# A nanobody interface on a glutaredoxin domain

The surface that the nanobody covered on its target, a glutaredoxin domain-containing protein, consisted of one face of a helix and a cluster of neighbouring loops. It offered hydrophobic side chains, polar groups and a stretch of exposed backbone. All structures and binding effects described here were computed and, however plausible, have not been measured.

Target sequence: MNYVKVKVYATTTCPYCTMIADWLTDKKVAFEKILVDQDQKAAIDMVRRTGQMGVPVTEIVLKDGKSEFIIGFNQPQLAYLLGV

Starting nanobody sequence: EVQLVESGGGQVETGGSLRLSCQASGSTSSIILTAWFRQRPGKEREFVATILSKTGSATYGSSVKGRFTISRDNAKSTVYLQMNSLKPEDTAVYYCYALMYLSGSWGQGTQVTVSS

Predicted complex (target, then binder):
């Protein structure tokens, strides 16, 4: 595994966020859900780091300290980066 | 898809006030939050203020807290930035940004110039 942390930037009502969370749980990948409609500082941080991405965004923090950002539920890219 | 148009910029003397508007069009009910950023000469774009569409809850950058007020009018799909006690350091291009599902949109920016 080349990653150390998984964060999912989401909202309380986001259907795509449920799909990502269920998939990560099924693959036994631990993650932190960050609700940008409740945590405005997290929303601002996401915008600064991604430019123009909306939600959901999955951030995969790699062992070298760099992050990959995946918009939406892109299973092939998530599986590749997470080694599942 | 959402388009944003900023207006209300201009030139003002130190201590003056301006009110910026960010009018949204298109799928405006999909906007989760709206934010103001600014880019000062020679600097990177920095956060100014944000407001949640549903609750109206607002957060401010430390350099503008107490001087700027963000507000919204959902019926007009418009977000405002009231800028008071302006300083030369507030000179920048001001951009609005809308966060949505699977996307985000930036406006084209409006220039604010604060003269001594």

Residues were numbered sequentially along each chain, without an antibody numbering scheme. In the starting model, the binder's CDR2 and framework covered the target helix at Q40, I44 and V47. CDR3 paired with the backbone of target Q52 and V55 and reached toward target T11, C14 and Y16. Each candidate was made from, and compared with, the best design up to that point, called the current lead.

## The target loops around T11, D37 and V55

The CDR1 swap I32N decreased predicted affinity relative to the starting design. Binder I32 had rested against target T11, whereas the asparagine variant could not be placed reliably on the target. An amide was probably a poor substitute for a branched hydrocarbon in this contact.

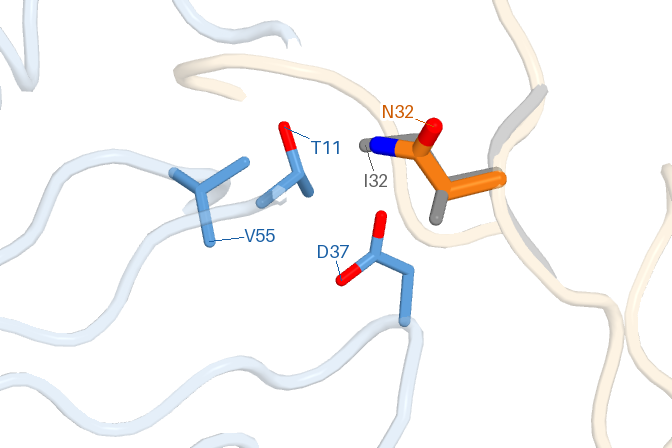
I32N, overlaid on the earlier pose near target T11, D37 and V55, with the old side chain gray, the new one orange and target residues blue. Here and below, any dashes link polar atoms that lie close in one sampled model; the text follows the consensus of the predictions, so the two can differ.

With S53R/A58T/Y101H, the complex was expected to be less stable. Binder Y101 had hydrogen-bonded to target T11 and T13 and lain against C14 and V55, while binder S53 had no consistent partner and A58 only grazed target Q40. No dependable binding geometry emerged. The shorter histidine may have failed to reach the tyrosine's partners, although its effect was not separated from those of the other swaps.

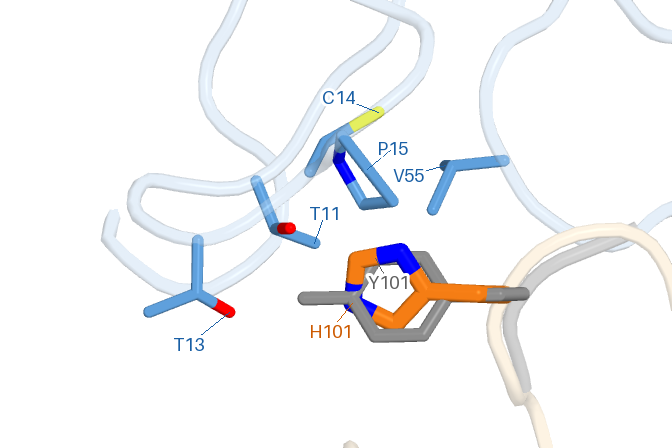
Y101H beside target T11, T13, C14 and V55.

According to the prediction, L52N would make binding weaker. This CDR2 leucine had leaned on target D37 and Q40, and the binder's position became uncertain without it. Polar residues also present nonpolar methylene groups, which leucine may have covered better than asparagine could.

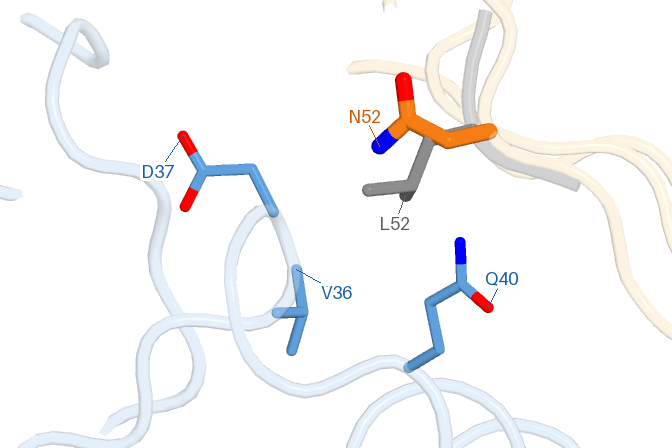
L52N near target V36, D37 and Q40.

Computed affinity fell following L102R. Binder L102 had contacted the ring of target Y16 while its backbone hydrogen-bonded to that of V55. The arginine variant gave no trustworthy arrangement, perhaps because a charged group was costly to accommodate on this largely nonpolar patch.

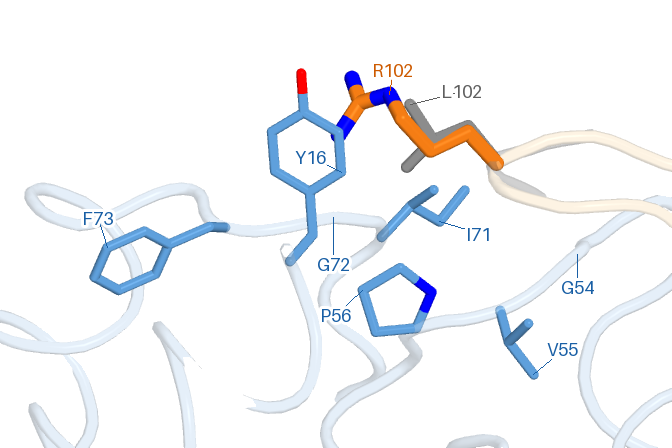
L102R among target Y16, V55, P56 and G72.

Once the binder acquired M100G, the modelled complex was more stable, and this candidate became the current lead. Methionine and glycine made the same backbone hydrogen bond with target V55, so the contacts did not explain the gain. Glycine may have let CDR3 adopt its paired conformation more easily, while removing a side chain that had no evident partner on the target.

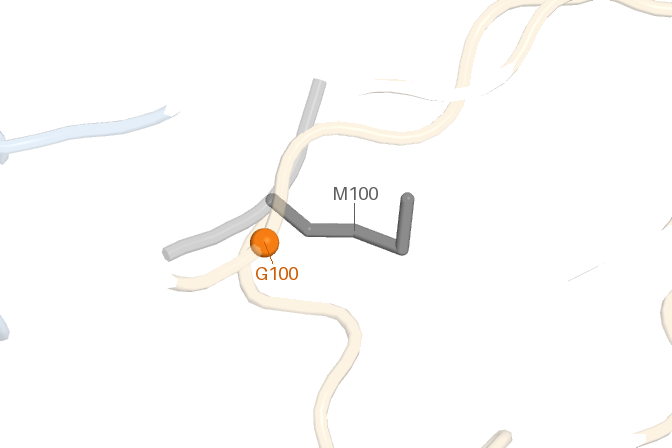
M100G, with no target residue close enough to be drawn.

## The target's Q52–P56 segment and D37 edge

Y97F/L99V/L102S was predicted to make binding much weaker. In the current lead, binder Y97 lay against target V47 and hydrogen-bonded to the M53 backbone, binder L99 met target M46 and G54, and binder L102 paired with the backbone of target V55. The candidate had no well-defined placement. It lacked the tyrosine hydroxyl and had less hydrophobic bulk at both leucine sites, and any of these losses could have contributed.

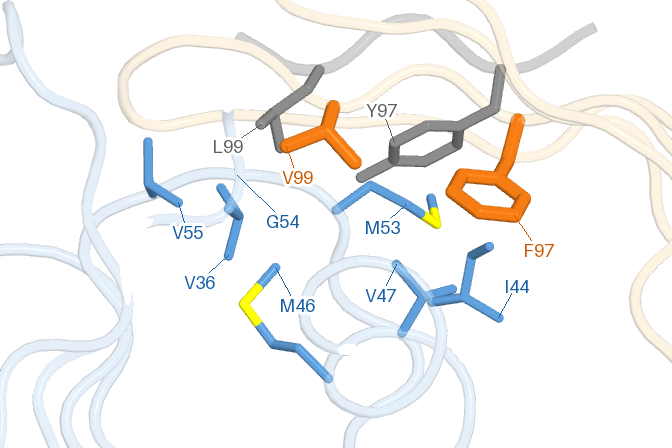
Y97F and L99V near target M46, V47, M53 and G54.

Following S103P, predicted affinity dropped sharply. Binder S103 had only skimmed target Q52, M53 and G54, yet with proline the binding mode was unresolved. Both neighbouring binder residues made backbone hydrogen bonds to the target, so the constrained proline ring plausibly distorted that pairing.

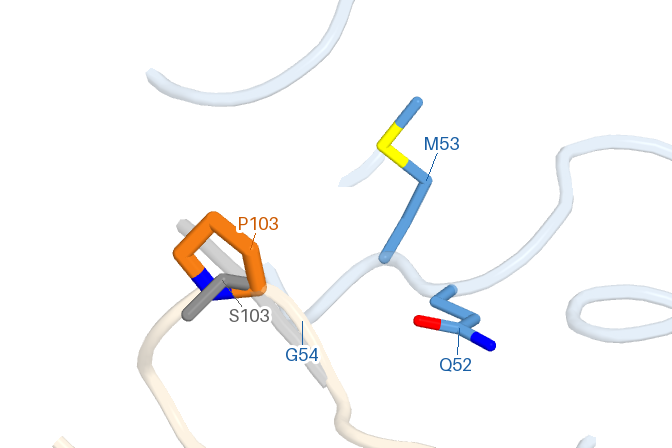
S103P alongside target Q52, M53 and G54.

A binder carrying L52H was expected to form a less stable complex. Its leucine had rested on target D37 in the current lead, and the histidine variant could not be positioned with confidence. Together with L52N, this suggested that the site preferred an aliphatic side chain to a polar one, despite the nearby acid.

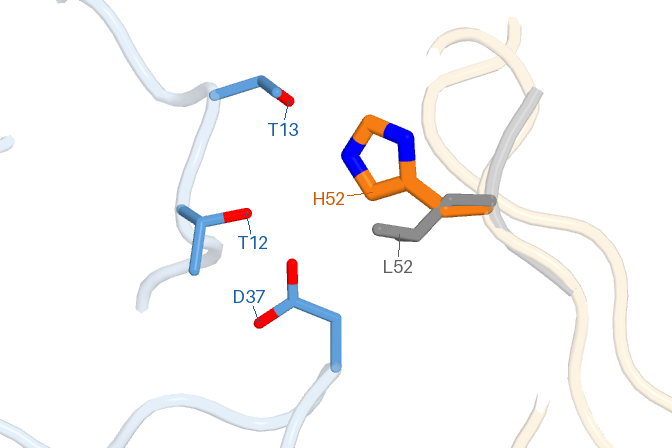
L52H, overlaid on the earlier pose near target T12, T13 and D37.

In the model, S103A made binding essentially no different, and the current lead was retained. Alanine brushed target Q52, M53 and G54 just as serine had. The hydroxyl therefore seemed dispensable, which supported a backbone explanation for the proline result.

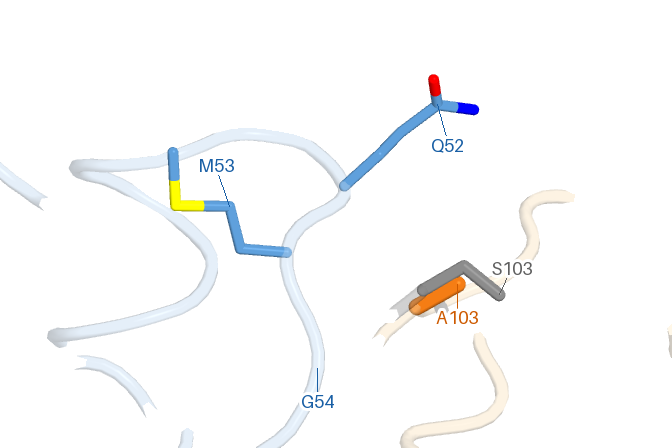
S103A alongside target Q52, M53 and G54.

Computed affinity decreased greatly with G100S/L102Y/S103T. Binder G100 and L102 had both hydrogen-bonded to the backbone of target V55, with binder S103 lightly touching the adjoining segment. No reliable complex was obtained. Losing glycine's flexibility or adding a β-branched threonine might have disturbed the pairing, but the tyrosine could not be excluded as a cause.

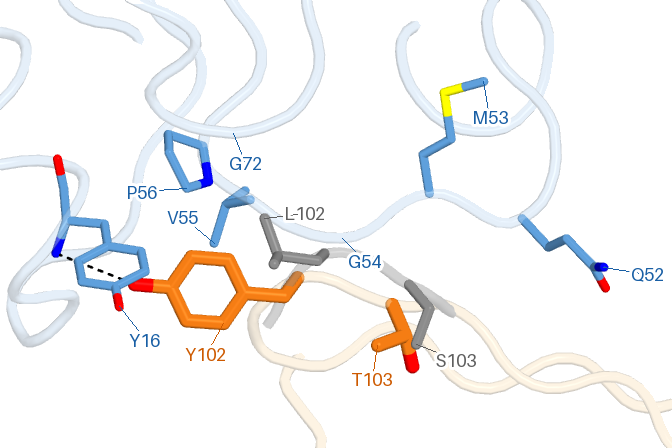
L102Y and S103T near target Y16, Q52, V55 and P56.

With I51N/L102W/S103R, the complex was predicted to be more stable, and all three swaps joined M100G in the current lead. Binder W102 kept the backbone bond to target V55, added one to G54, and spread across Y16, P56 and G72. Binder R103 settled against target Q52, whereas N51 only grazed target Q40.

Elsewhere, binder L33 gained contact with target A43, binder T50 formed a hydrogen bond to target Q40, and binder L99 exchanged target G54 for V36. The broad indole ring offered a plausible explanation, since it suits aromatic and proline surfaces, but this candidate alone could not assign the credit.

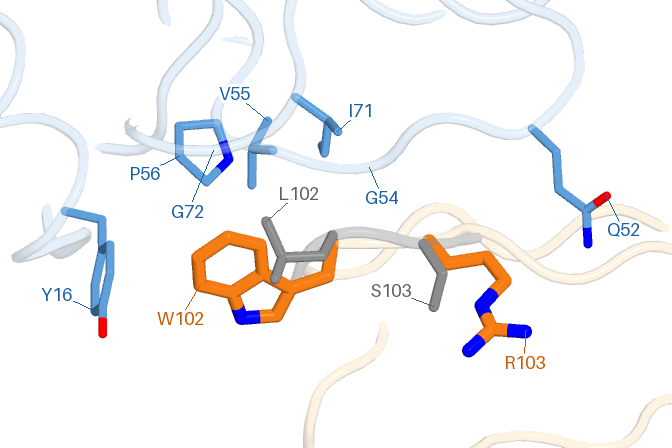
L102W and S103R among target Y16, Q52, P56 and G72.

## The target's Q40 helix and flanking loops

On this prediction, T59W would make binding far weaker. Binder T59 had hydrogen-bonded to target Q40, and the tryptophan variant had no convincing orientation on the target. The swap removed a hydroxyl and introduced a large ring that may not have fitted beside the helix.

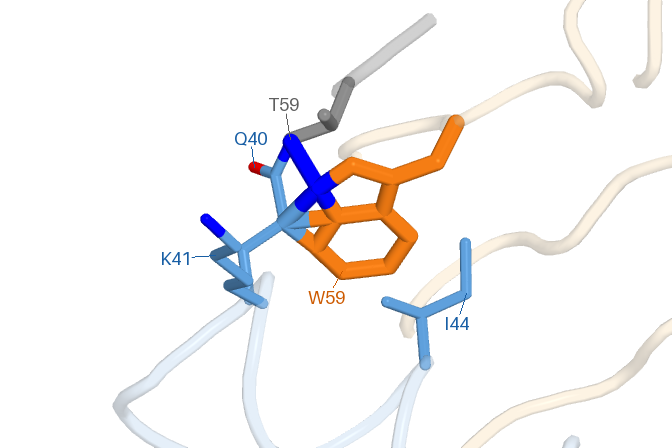
T59W near target Q40, K41 and I44.

Modelled affinity fell steeply after Y101P. The binder's tyrosine had hydrogen-bonded to target T11 and nestled against T11, C14 and V55, while the proline variant's placement was uncertain. Proline probably both sacrificed these contacts and constrained the backbone between the two residues paired with target V55.

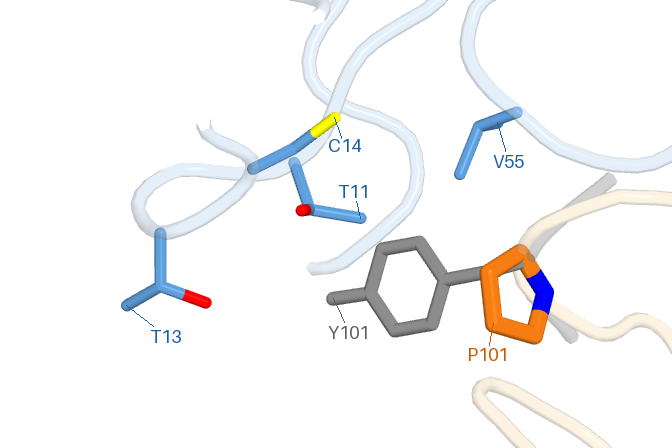
Y101P beside target T11, T13, C14 and V55.

When the binder acquired A58S, the computed complex became less stable. Either residue made only marginal contact with target Q40, so the local contacts gave no clear explanation. Farther away, binder L33 and Y101 lost their packing against target A43 and T11, respectively, while binder F37 gained target I44 and binder L99 gained target M46 and G54. These new contacts did not translate into a better design.

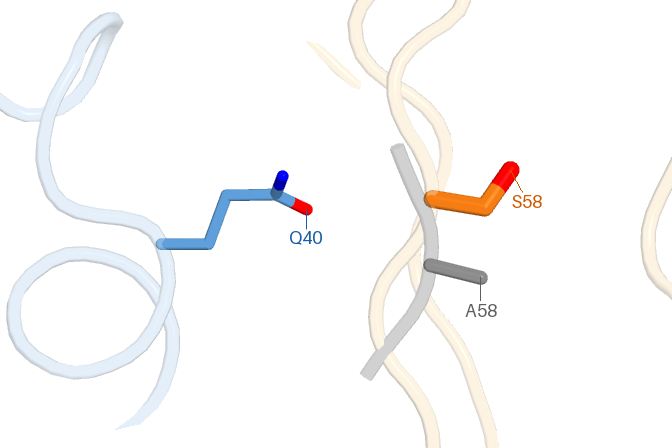
A58S next to target Q40.

Y97W was expected to weaken binding considerably. Binder Y97 had fitted against target V47 and Q52 and hydrogen-bonded to the M53 backbone. With tryptophan, no credible binding mode was found. The wider ring, which lacks the hydroxyl, may have been unable to reproduce that combination of shape and hydrogen bonding.

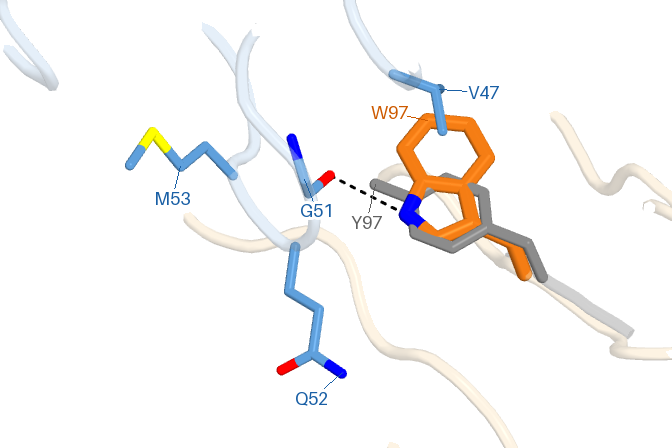
Y97W among target V47, G51, Q52 and M53.

Relative to the current lead, W102M lowered predicted affinity. Methionine retained the backbone bond to target V55 and contact with G72, but lost Y16, P56 and the bond to G54. Binder Y101 also lost its hold on target T11, and binder G104 lost a hydrogen bond to target Q52, although binder F37, T59 and L99 gained contacts on the helix. This single swap supported the inference that the indole itself was valuable, and that a flexible hydrophobic chain could not replace it.

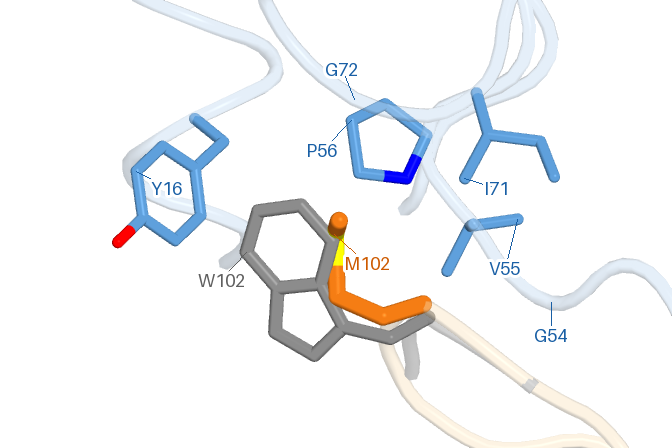
W102M among target Y16, G54, V55, P56 and G72.

With L33I, the modelled complex was much less stable. Binder L33 had sat against target A43, whereas isoleucine scarcely reached V36 and A43. Binder Y101 and R103 also lost their packing against target T11 and Q52, respectively. Moving the side-chain branch closer to the backbone may have changed how CDR1 and CDR3 sat together, even with size and hydrophobicity conserved.

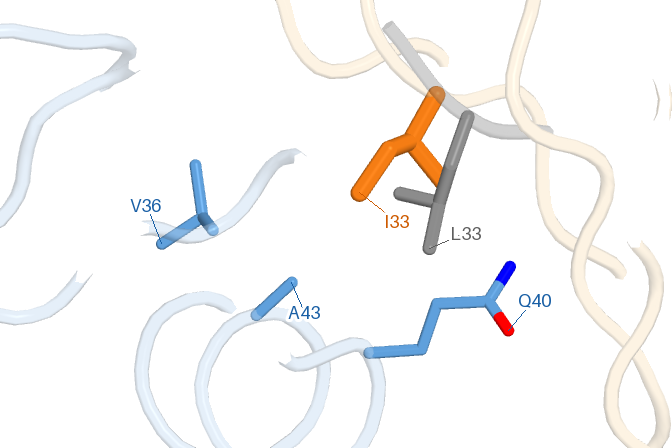
L33I near target V36, Q40 and A43.

T50S was predicted to make binding stronger and was carried into the current lead. Serine preserved both the hydrogen bond to target Q40 and the contact with I44. Binder L33 shifted from target A43 to Q40, and binder L52 gained target Q38. Removing a methyl group while keeping the hydroxyl may have allowed the binder to settle more comfortably against the helix.

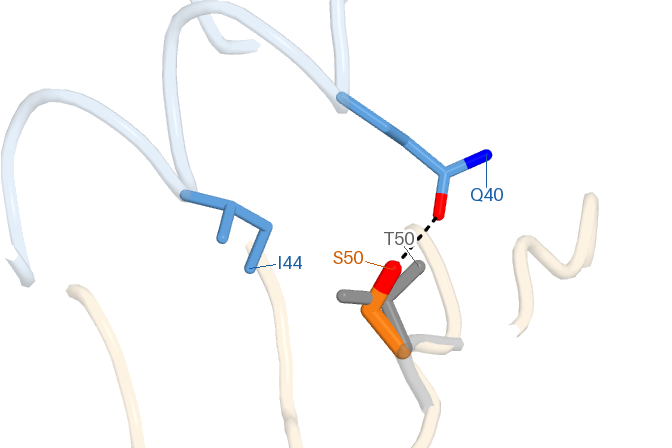
T50S beside target Q40 and I44.

## The interface as a whole

The best design carried T50S/I51N/M100G/L102W/S103R. Its predicted binding was far better than that of the starting nanobody, and its interface was modelled with moderate confidence.

Final nanobody sequence: EVQLVESGGGQVETGGSLRLSCQASGSTSSIILTAWFRQRPGKEREFVASNLSKTGSATYGSSVKGRFTISRDNAKSTVYLQMNSLKPEDTAVYYCYALGYWRGSWGQGTQVTVSS

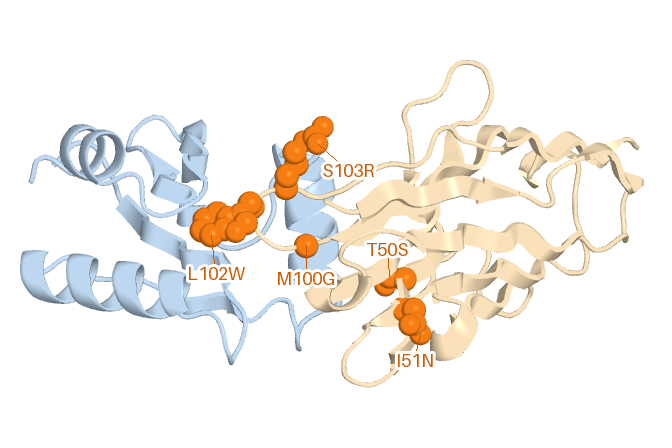
The whole final complex, with the target pale blue, the binder pale orange and the side chains that differ from the start as orange spheres.

The predictions favored a CDR3 that paired its backbone with target Q52, G54 and V55 and placed aromatic side chains around that segment. In the binder, this meant glycine at 100, tyrosine at 97 against target V47 and Q52, tyrosine at 101 against target T11 and C14, and tryptophan at 102 over target Y16, P56 and G72. Binder position 103 accepted alanine and, alongside other swaps, arginine.

Around the helix, the predictions favored leucine at binder positions 33 and 52, and small hydroxyl-bearing residues, S50 and T59, to hydrogen-bond with target Q40. Framework residues F37, F47 and W106 covered target I44 and V47, but were never varied. The changes to avoid in the binder were proline at 101 or 103, polar replacements at 32 or 52, tryptophan at 59 or 97, and arginine or methionine at 102. Even the conservative L33I and A58S were disfavored, so chemical similarity alone was an unreliable guide to predicted binding on this surface.